The target was a YcfA family protein from the Parcubacteria group.

Target sequence: MSKFLSMPKLKSVSYNEFVRKLLKAGYLPIRKSKHTIYLNTKKQITIPISHKHKNDIPKGLLNKLIKEMRISREEFYNL

Starting antibody Fv, with each chain numbered sequentially: VH: QVQLQQSGAELVRPGTSVKVSCKASGYTDRNTMMEWIKQRPGQGLEWIGVILPNYDVVNYNEKFRVKATLTADKSSSTAYMQLSSLTSDDSAVYFCARFNTKYWGQGTLVTVSA VL: DIVMTQAAPSVPVTPGESVSISCRSSKSVIDDGWINSLFWFLQRPGQSPQVLIYRPTNRSSGVPDRFSGSGSGTAFTLRISRVEAEDVGVYYCMQTVTMPLTFGSGTRLEIK

Folding the sequences together gives this model.
């Protein structure tokens, strides 16, 4: 079946769920401060995550974080 | 090859300010941290703070919160540290570093002299 | 703040012998599921510090295998086998897990 592919809509993700996806993507925590800083050693990318646990990440920030991970929105949601 | 190139030595008077730069070259990733470290002559190393430019995040060692201001220009891959209200205690070599990629700048000597 | 203690300010060594440099932290710098952010640096006279060991046991690229790191929790050791003249300098440990980041006071390696 031929598909007209579109970018997935940006869906809400909690800080806890984002951290779970970071871990699946090969990020590990390296520093605890006001944020926990996560590092992917192969990509050399750092991602700071607030300690807001069950709160949803504001969509503007979520979009930025996914972009900084250097993966597609689809890849992110499949984590 | 990643390199951290710091600005040249500074000779400055007490009560003034100085701004040290640290330019990163040899990478395409803009999502990295920059650390700043102080070393007075014949003494050990002190961590000043860190900046994560893509997130507008700066964390300071409380000892340096008033003394140091960390900024960055993402378009030029350059981090800056400004030291204010200079005294002789601020005379030191200042390093930038990226611990996770294991690179240190060459150091910038700041000498505060009346 | 986590205090990093290097009890020996200097360690004399005869070339060709082995030496160990110790570093202790006032709290654990290792946590399950975290990258162990304990570093060893060498600062040779007139130079910037260079990373020797990261994540207490990993040698940085280009560091000879006669350098090795060990330890966990609060106690860490840098071992240098077959010491050479080029190994002279000050050795620092550092933790990066908790703000503020803290260095040990340094241990100077001296050829006697």
């Amino acid at each position: 079946m031929s598909k007209f592919l579109s970018m997935p809509k940006l869906k809400s993700v909690s800080y806890n769920e984002f951290v779970r996806k970071l871990l699946k993507a090969g990020y590990l925590p390296i520093r605890k401060s006001k944020h926990t800083i996560y590092l992917n050693t192969k990509k050399q990318i750092t991602i700071p995550i607030s300690h807001k646990h069950k709160n949803d990440i504001p969509k503007g920030l979520l979009n930025k974080l996914i972009k900084e991970m250097r993966i597609s929105r689809e890849e992110f949601y499949n984590l | 090859q990643v390199q951290l190139q710091q600005s040249g030595a500074e000779l400055v008077r007490p009560g003034t300010s100085v701004k040290v730069s640290c330019k990163a070259s040899g990478y395409t990733d803009r999502n990295t941290m920059m650390e700043w470290i102080k070393q007075r002559p014949g003494q050990g190393l002190e961590w000043i703070g860190v900046i994560l430019p893509n997130y507008d995040v700066v964390n300071y060692n409380e000892k340096f919160r008033v003394k140091a201001t960390l900024t960055a220009d993402k378009s030029s891959s350059t981090a800056y540290m400004q030291l204010s209200s200079l005294t002789s205690d601020d005379s030191a070599v200042y390093f930038c570093a990226r611990f996770n990629t294991k690179y240190w700048g060459q150091g910038t000597l700041v000498t505060v002299s009346a | 703040d986590i205090v990093m203690t290097q009890a020996a300010p200097s360690v004399p060594v005869t070339p060709g012998e082995s030496v160990s440099i110790s570093c202790r932290s006032s709290k654990s710098v290792i946590d399950d599921g975290w990258i162990n952010s304990l570093f060893w640096f060498l600062q040779r006279p007139g130079q910037s510090p260079q990373v020797l060991i990261y994540r207490p046991t990993n040698r940085s690229s280009g560091v000879p295998d006669r350098f090795s790191g060990s330890g966990s929790g609060t106690a860490f050791t840098l071992r240098i086998s077959r010491v050479e003249a080029e190994d002279v300098g000050v050795y620092y440990c550092m933790q990066t897990v908790t703000m503020p980041l803290t260095f040990g006071s340094g241990t100077r390696l001296e050829i006697k």

All structures and binding effects described here came from model predictions, and none was measured experimentally.

The first step was heavy L52V, and computed binding went down. In CDR-H2, Leu52 had rested against the target's Ile37 and Pro48, whereas valine only grazed them. Valine is also hydrophobic but is one carbon shorter, so the likely problem was reach.

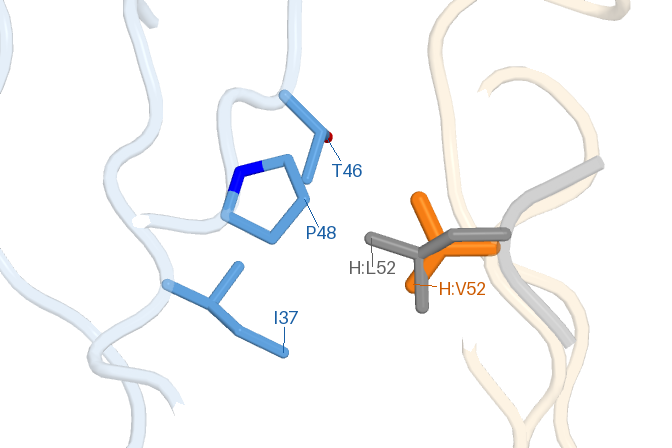
Heavy L52V near target Ile37, Thr46 and Pro48, with the old side chain in gray, the new one in orange and target residues in blue. Dashes in these pictures mark polar contacts in a single prediction; the text counts only contacts that most of the models share.

With light V97L, predicted binding was sharply reduced. Val97 in CDR-L3 had made a main-chain hydrogen bond to the backbone of target Lys32, and the variant could not be placed reliably on the target. Leucine has the same backbone groups, so that bond alone did not explain the result.

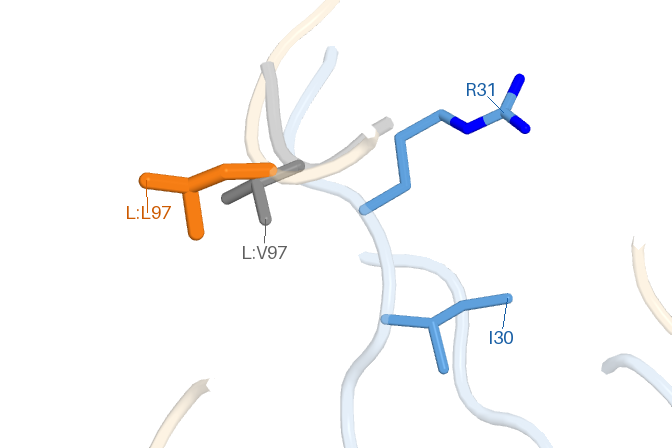
Light V97L overlaid on the earlier design's pose, beside target Ile30 and Arg31.

Heavy N31L was expected to be a weaker binder. Asn31 in CDR-H1 had lain against target Ile45 and hydrogen bonded to Thr46 and Glu68. Leucine kept no stable contact, probably because a similarly sized but nonpolar side chain could not serve these polar partners. Heavy Arg30 picked up a salt bridge to target Glu68, evidently without making up the loss.

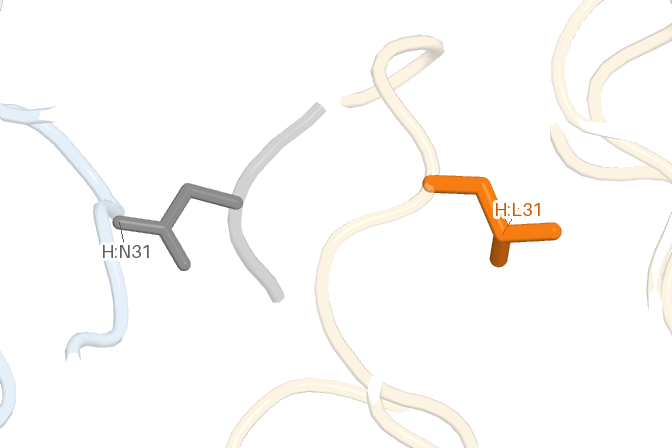
Heavy N31L, with the old binder superimposed on the new pose and no target residue near enough to draw.

Heavy V57E improved predicted binding and became the incumbent. Val57 in CDR-H2 had only brushed His35 in a target loop, while glutamate formed a hydrogen bond with it. A longer side chain ending in a carboxylate plausibly suited the histidine's polar ring. The gain came even though heavy Asn31 lost a hydrogen bond to target Thr46.

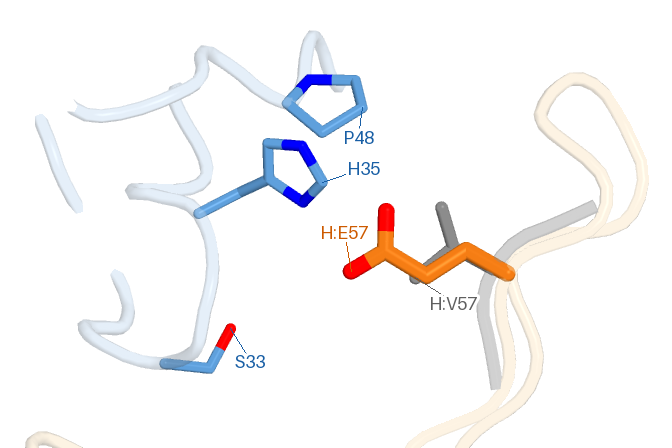
Heavy V57E with target Ser33, His35 and Pro48.

Computed binding fell steeply with heavy V50P+F99A. Val50 in CDR-H2 and Phe99 in CDR-H3 had both lightly touched target Arg31. Pro50 made no lasting contact, and Ala99 just reached target Leu39 and Gln44. Hydrogen bonds to target Thr46 and Glu68 appeared elsewhere, but heavy Asn100 and Thr101 lost their packing on Leu39 and Gln44, respectively. Either proline's backbone constraint or the missing aromatic ring could have reshaped the binding surface.

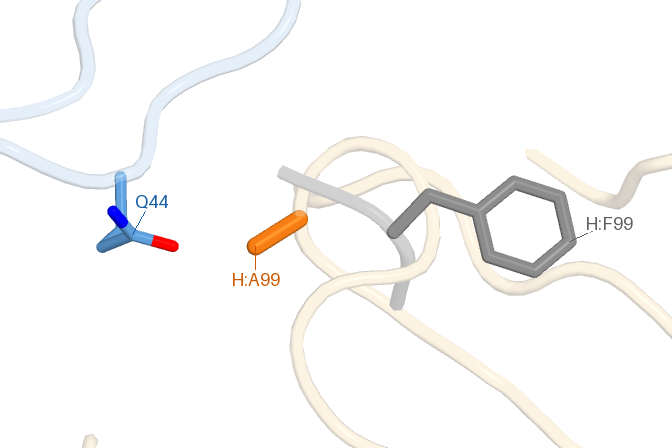
Heavy F99A near target Gln44, with the old binder superimposed on the new pose.

The next step, heavy F99Y + light G33R, reduced predicted binding. Tyrosine lost the faint contact Phe99 had with target Arg31. In CDR-L1, Gly33 had skimmed target Leu28 and Pro29, and arginine skimmed only Pro29. Heavy Thr101 also came off target Gln44. Neither larger side chain found a new partner, though their individual costs could not be separated.

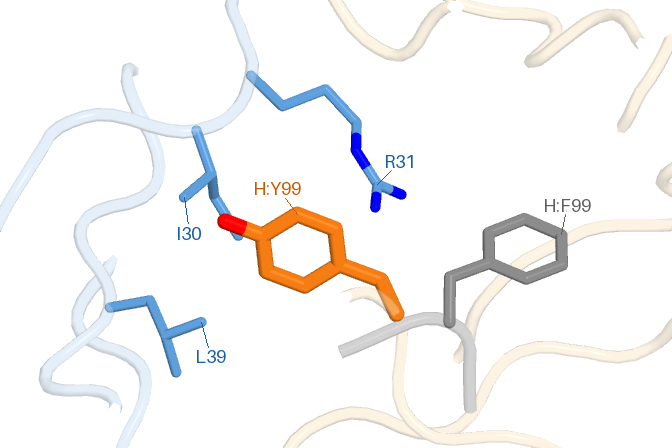
Heavy F99Y with target Ile30, Arg31 and Leu39.

Heavy L52Y was expected to bind more weakly than the incumbent. Leu52 had by then been packing on target Pro48, and tyrosine leaned on Ile37 instead. Heavy Met33 lost its own contact with Ile37, and heavy Asn54 lost its hydrogen bond and packing with target Glu68. Taken with the valine result, this suggested a space suited to leucine, where a shorter residue fell short and a ring displaced its neighbors.

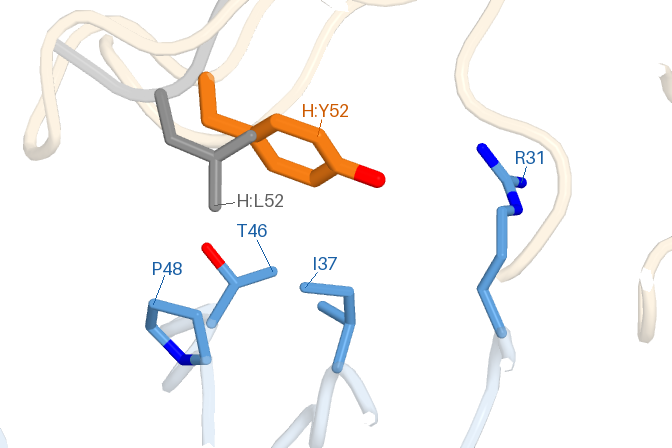
Heavy L52Y among target Arg31, Ile37, Thr46 and Pro48.

For heavy R30T+N31S, computed binding went down. Position 30 was marginally in touch with target Arg70 before and after. Asn31, which in the incumbent only grazed target Gln44 and Thr46, became a serine that grazed Gln44 alone. Heavy Met33 gained packing on target Ile30. These small shifts offered no clear explanation.

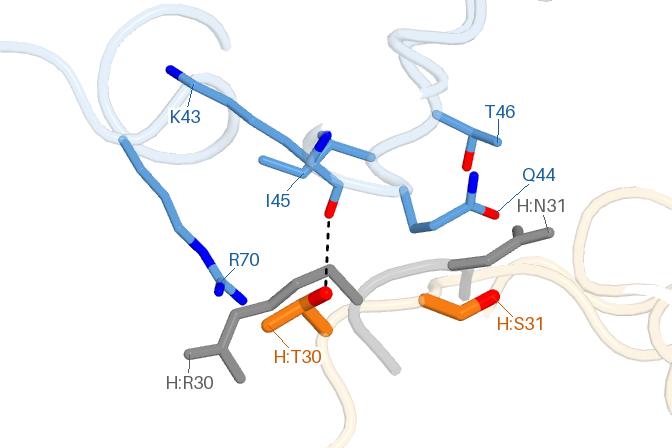
Heavy R30T+N31S beside target Lys43, Gln44, Ile45, Thr46 and Arg70.

Heavy V50I + light L101Y was expected to be a much weaker binder. Leu101 in CDR-L3 had packed against target Arg31, which heavy Val50 also touched lightly. The variant gave no dependable binding pose. Both replacements added bulk around the same arginine, so crowding was a reasonable guess, but neither was tested alone.

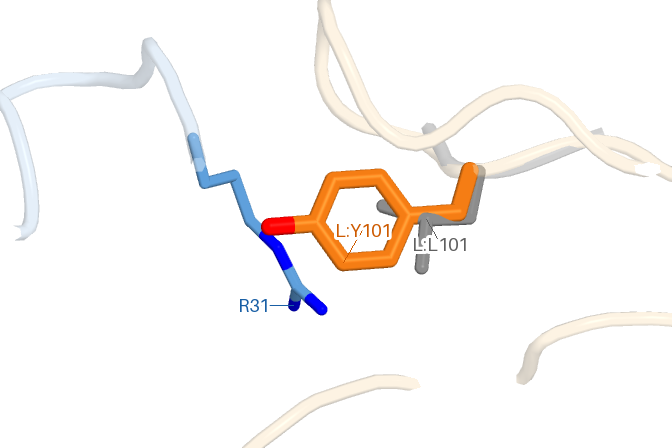
Light L101Y overlaid on the earlier design's pose, next to target Arg31.

Light I35K greatly reduced predicted binding. Ile35 in CDR-L1 had sat on a hydrophobic patch formed by the target's strand residues Leu28, Ile30 and Leu39, with its backbone hydrogen bonded to that of Pro29. Lysine retained only a glancing contact with Pro29, and the bond between light Val97 and target Lys32 also disappeared. Burying a charge against nonpolar side chains is costly, which probably explained the retreat.

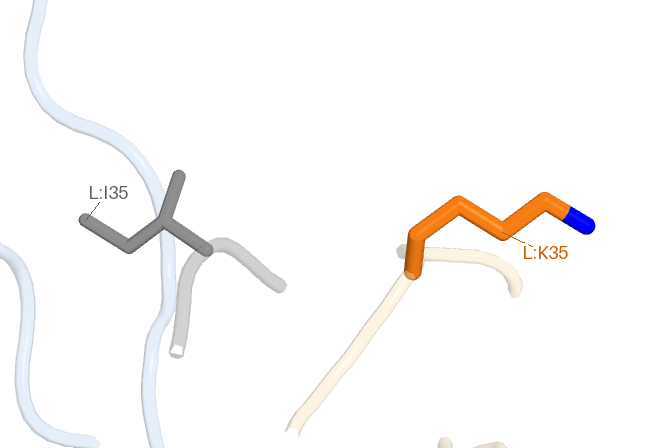
Light I35K, with the old binder superimposed on the new pose and no target residue within drawing range.

Computed binding also dropped with light G33D. Aspartate lost the slight contacts glycine had with target Leu28 and Pro29. Nearby, light Trp34 came away from target Thr36 and light Ile35 from Leu28. Heavy Asn54 stopped packing on target Glu68, although heavy Met33 and Asn100 gained contact with Ile30. Since the variant carrying arginine here had also fared worse, the loop may have needed glycine's small size or flexibility more than any charge.

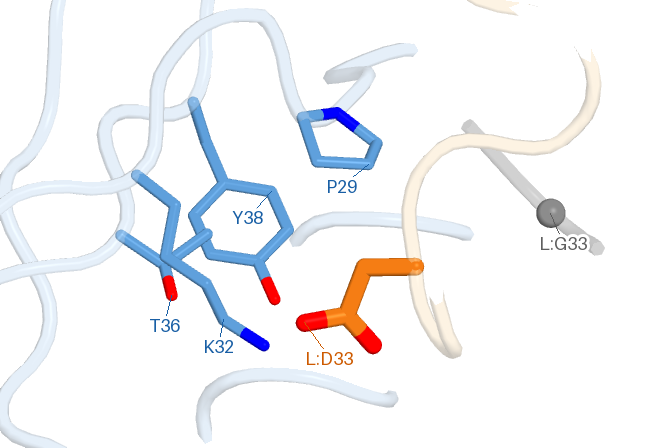
Light G33D near target Pro29, Lys32, Thr36 and Tyr38, with the old binder superimposed on the new pose.

With heavy Y55S, predicted binding was heavily reduced. Tyr55 in CDR-H2 had packed against target Pro48 and the helix residues Lys64, Leu65 and Glu68, while serine held no consistent contact. Heavy Met33, Leu52 and Asn54 also lost contacts with target Thr46, Pro48 and Lys64, respectively. The ring appeared to anchor this side of the interface, and a small hydroxyl-bearing residue could not replace it.

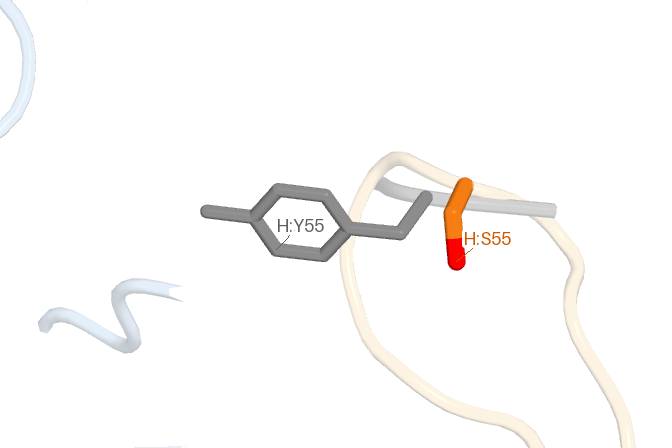
Heavy Y55S, with the old binder superimposed on the new pose and no target residue close enough to show.

Heavy N31I+N54F was expected to be a weaker binder. Isoleucine gave up Asn31's light contacts with target Gln44 and Thr46. Asn54 had made a backbone hydrogen bond with target Lys64 and had both hydrogen bonded to and packed on Glu68, whereas phenylalanine merely brushed Lys64. Heavy Tyr55 lost target Leu65, and heavy Arg30 gained a salt bridge to Glu68. Removing polar groups from a charged helix face seemed a likely cost, though either change could have contributed.

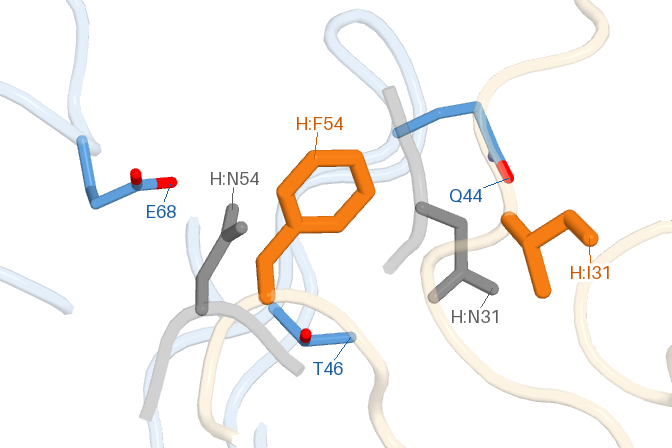
Heavy N31I+N54F with target Gln44, Thr46 and Glu68.

Computed binding went up with heavy Y55F + light D31N, which became the incumbent, keeping heavy V57E. Phe55 preserved all of tyrosine's packing and added target Ile47. In CDR-L1, Asp31 had formed a salt bridge with target Lys32, and asparagine made no stable contact. Dropping the tyrosine hydroxyl may have let the ring settle into a largely nonpolar site, while an exposed salt bridge often contributes little. Because the changes came together, neither could be credited alone.

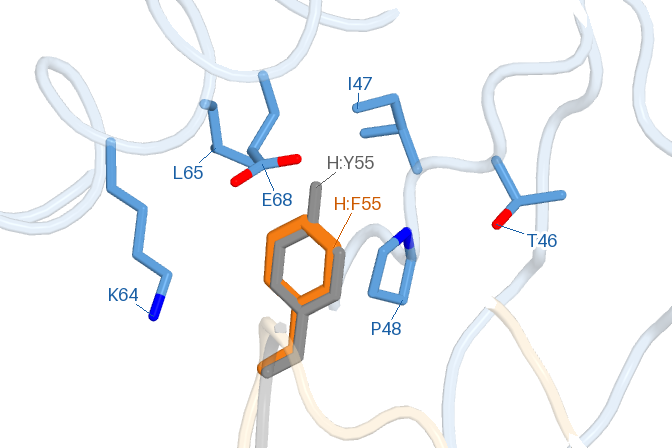
Heavy Y55F among target Thr46, Ile47, Pro48, Lys64, Leu65 and Glu68.

Heavy M33Q + light W34P brought a large fall in predicted binding. Met33 in CDR-H1 had packed on target Ile37 and Thr46, and Trp34 in CDR-L1 had lain along target Pro29, Ile30, Arg31 and Lys32. No trustworthy pose emerged for the variant. Glutamine made a hydrophobic contact site polar, and proline removed a broad ring while constraining the loop, so either could have been responsible.

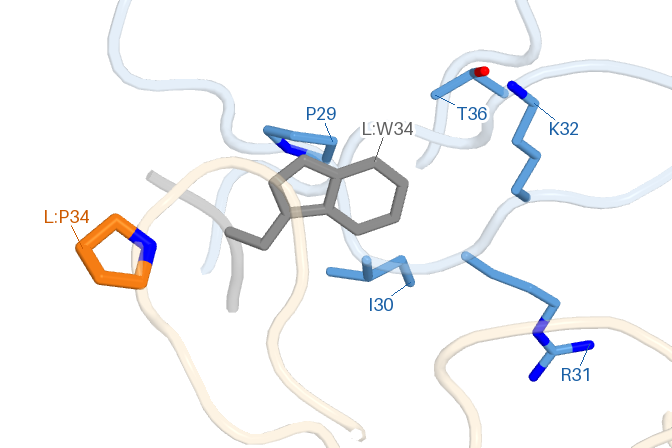
Light W34P overlaid on the earlier design's pose, with target Pro29, Ile30, Arg31, Lys32 and Thr36.

The best design overall carried heavy V57E+Y55F and light D31N. It was expected to be a much stronger binder than the starting antibody, with moderate confidence in its modelled interface.

Final sequence: VH: QVQLQQSGAELVRPGTSVKVSCKASGYTDRNTMMEWIKQRPGQGLEWIGVILPNFDEVNYNEKFRVKATLTADKSSSTAYMQLSSLTSDDSAVYFCARFNTKYWGQGTLVTVSA VL: DIVMTQAAPSVPVTPGESVSISCRSSKSVINDGWINSLFWFLQRPGQSPQVLIYRPTNRSSGVPDRFSGSGSGTAFTLRISRVEAEDVGVYYCMQTVTMPLTFGSGTRLEIK

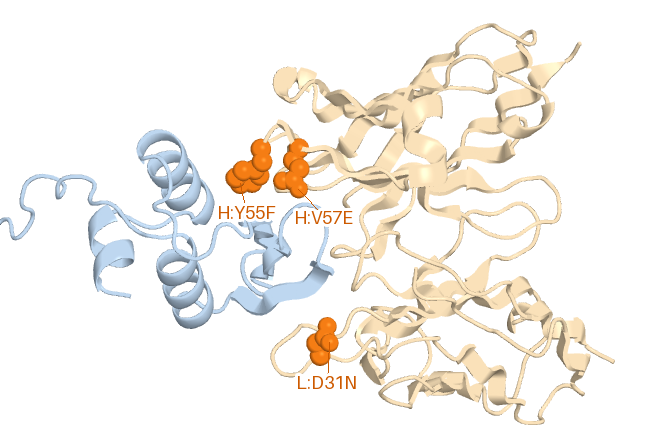
The final complex, with the target in pale blue, the binder in pale orange and side chains that differ from the start as orange spheres.

On the heavy chain, the predictions favored an aromatic ring at 55 between target Pro48 and the helix, leucine at 52, and glutamate at 57 to meet target His35. The best design also kept Asn54 against target Lys64 and Glu68, Met33 on Ile37 and Thr46, and Glu35 in a salt bridge with Arg31. No variant that replaced heavy Asn31 did better.

On the light chain, they favored hydrophobic Ile35 over target Leu28, Ile30 and Leu39, with glycine at 33 and valine at 97. Trp34 and Leu101 supplied packing around target Arg31, and CDR-L3 made backbone hydrogen bonds with Arg31 and Lys32.

The predictions argued against putting charge on the hydrophobic patch, shrinking heavy 55, resizing heavy 52 or lengthening light 97. Less certainly, since the evidence came from paired changes, they also disfavored extra bulk around target Arg31 and proline at heavy 50 or light 34.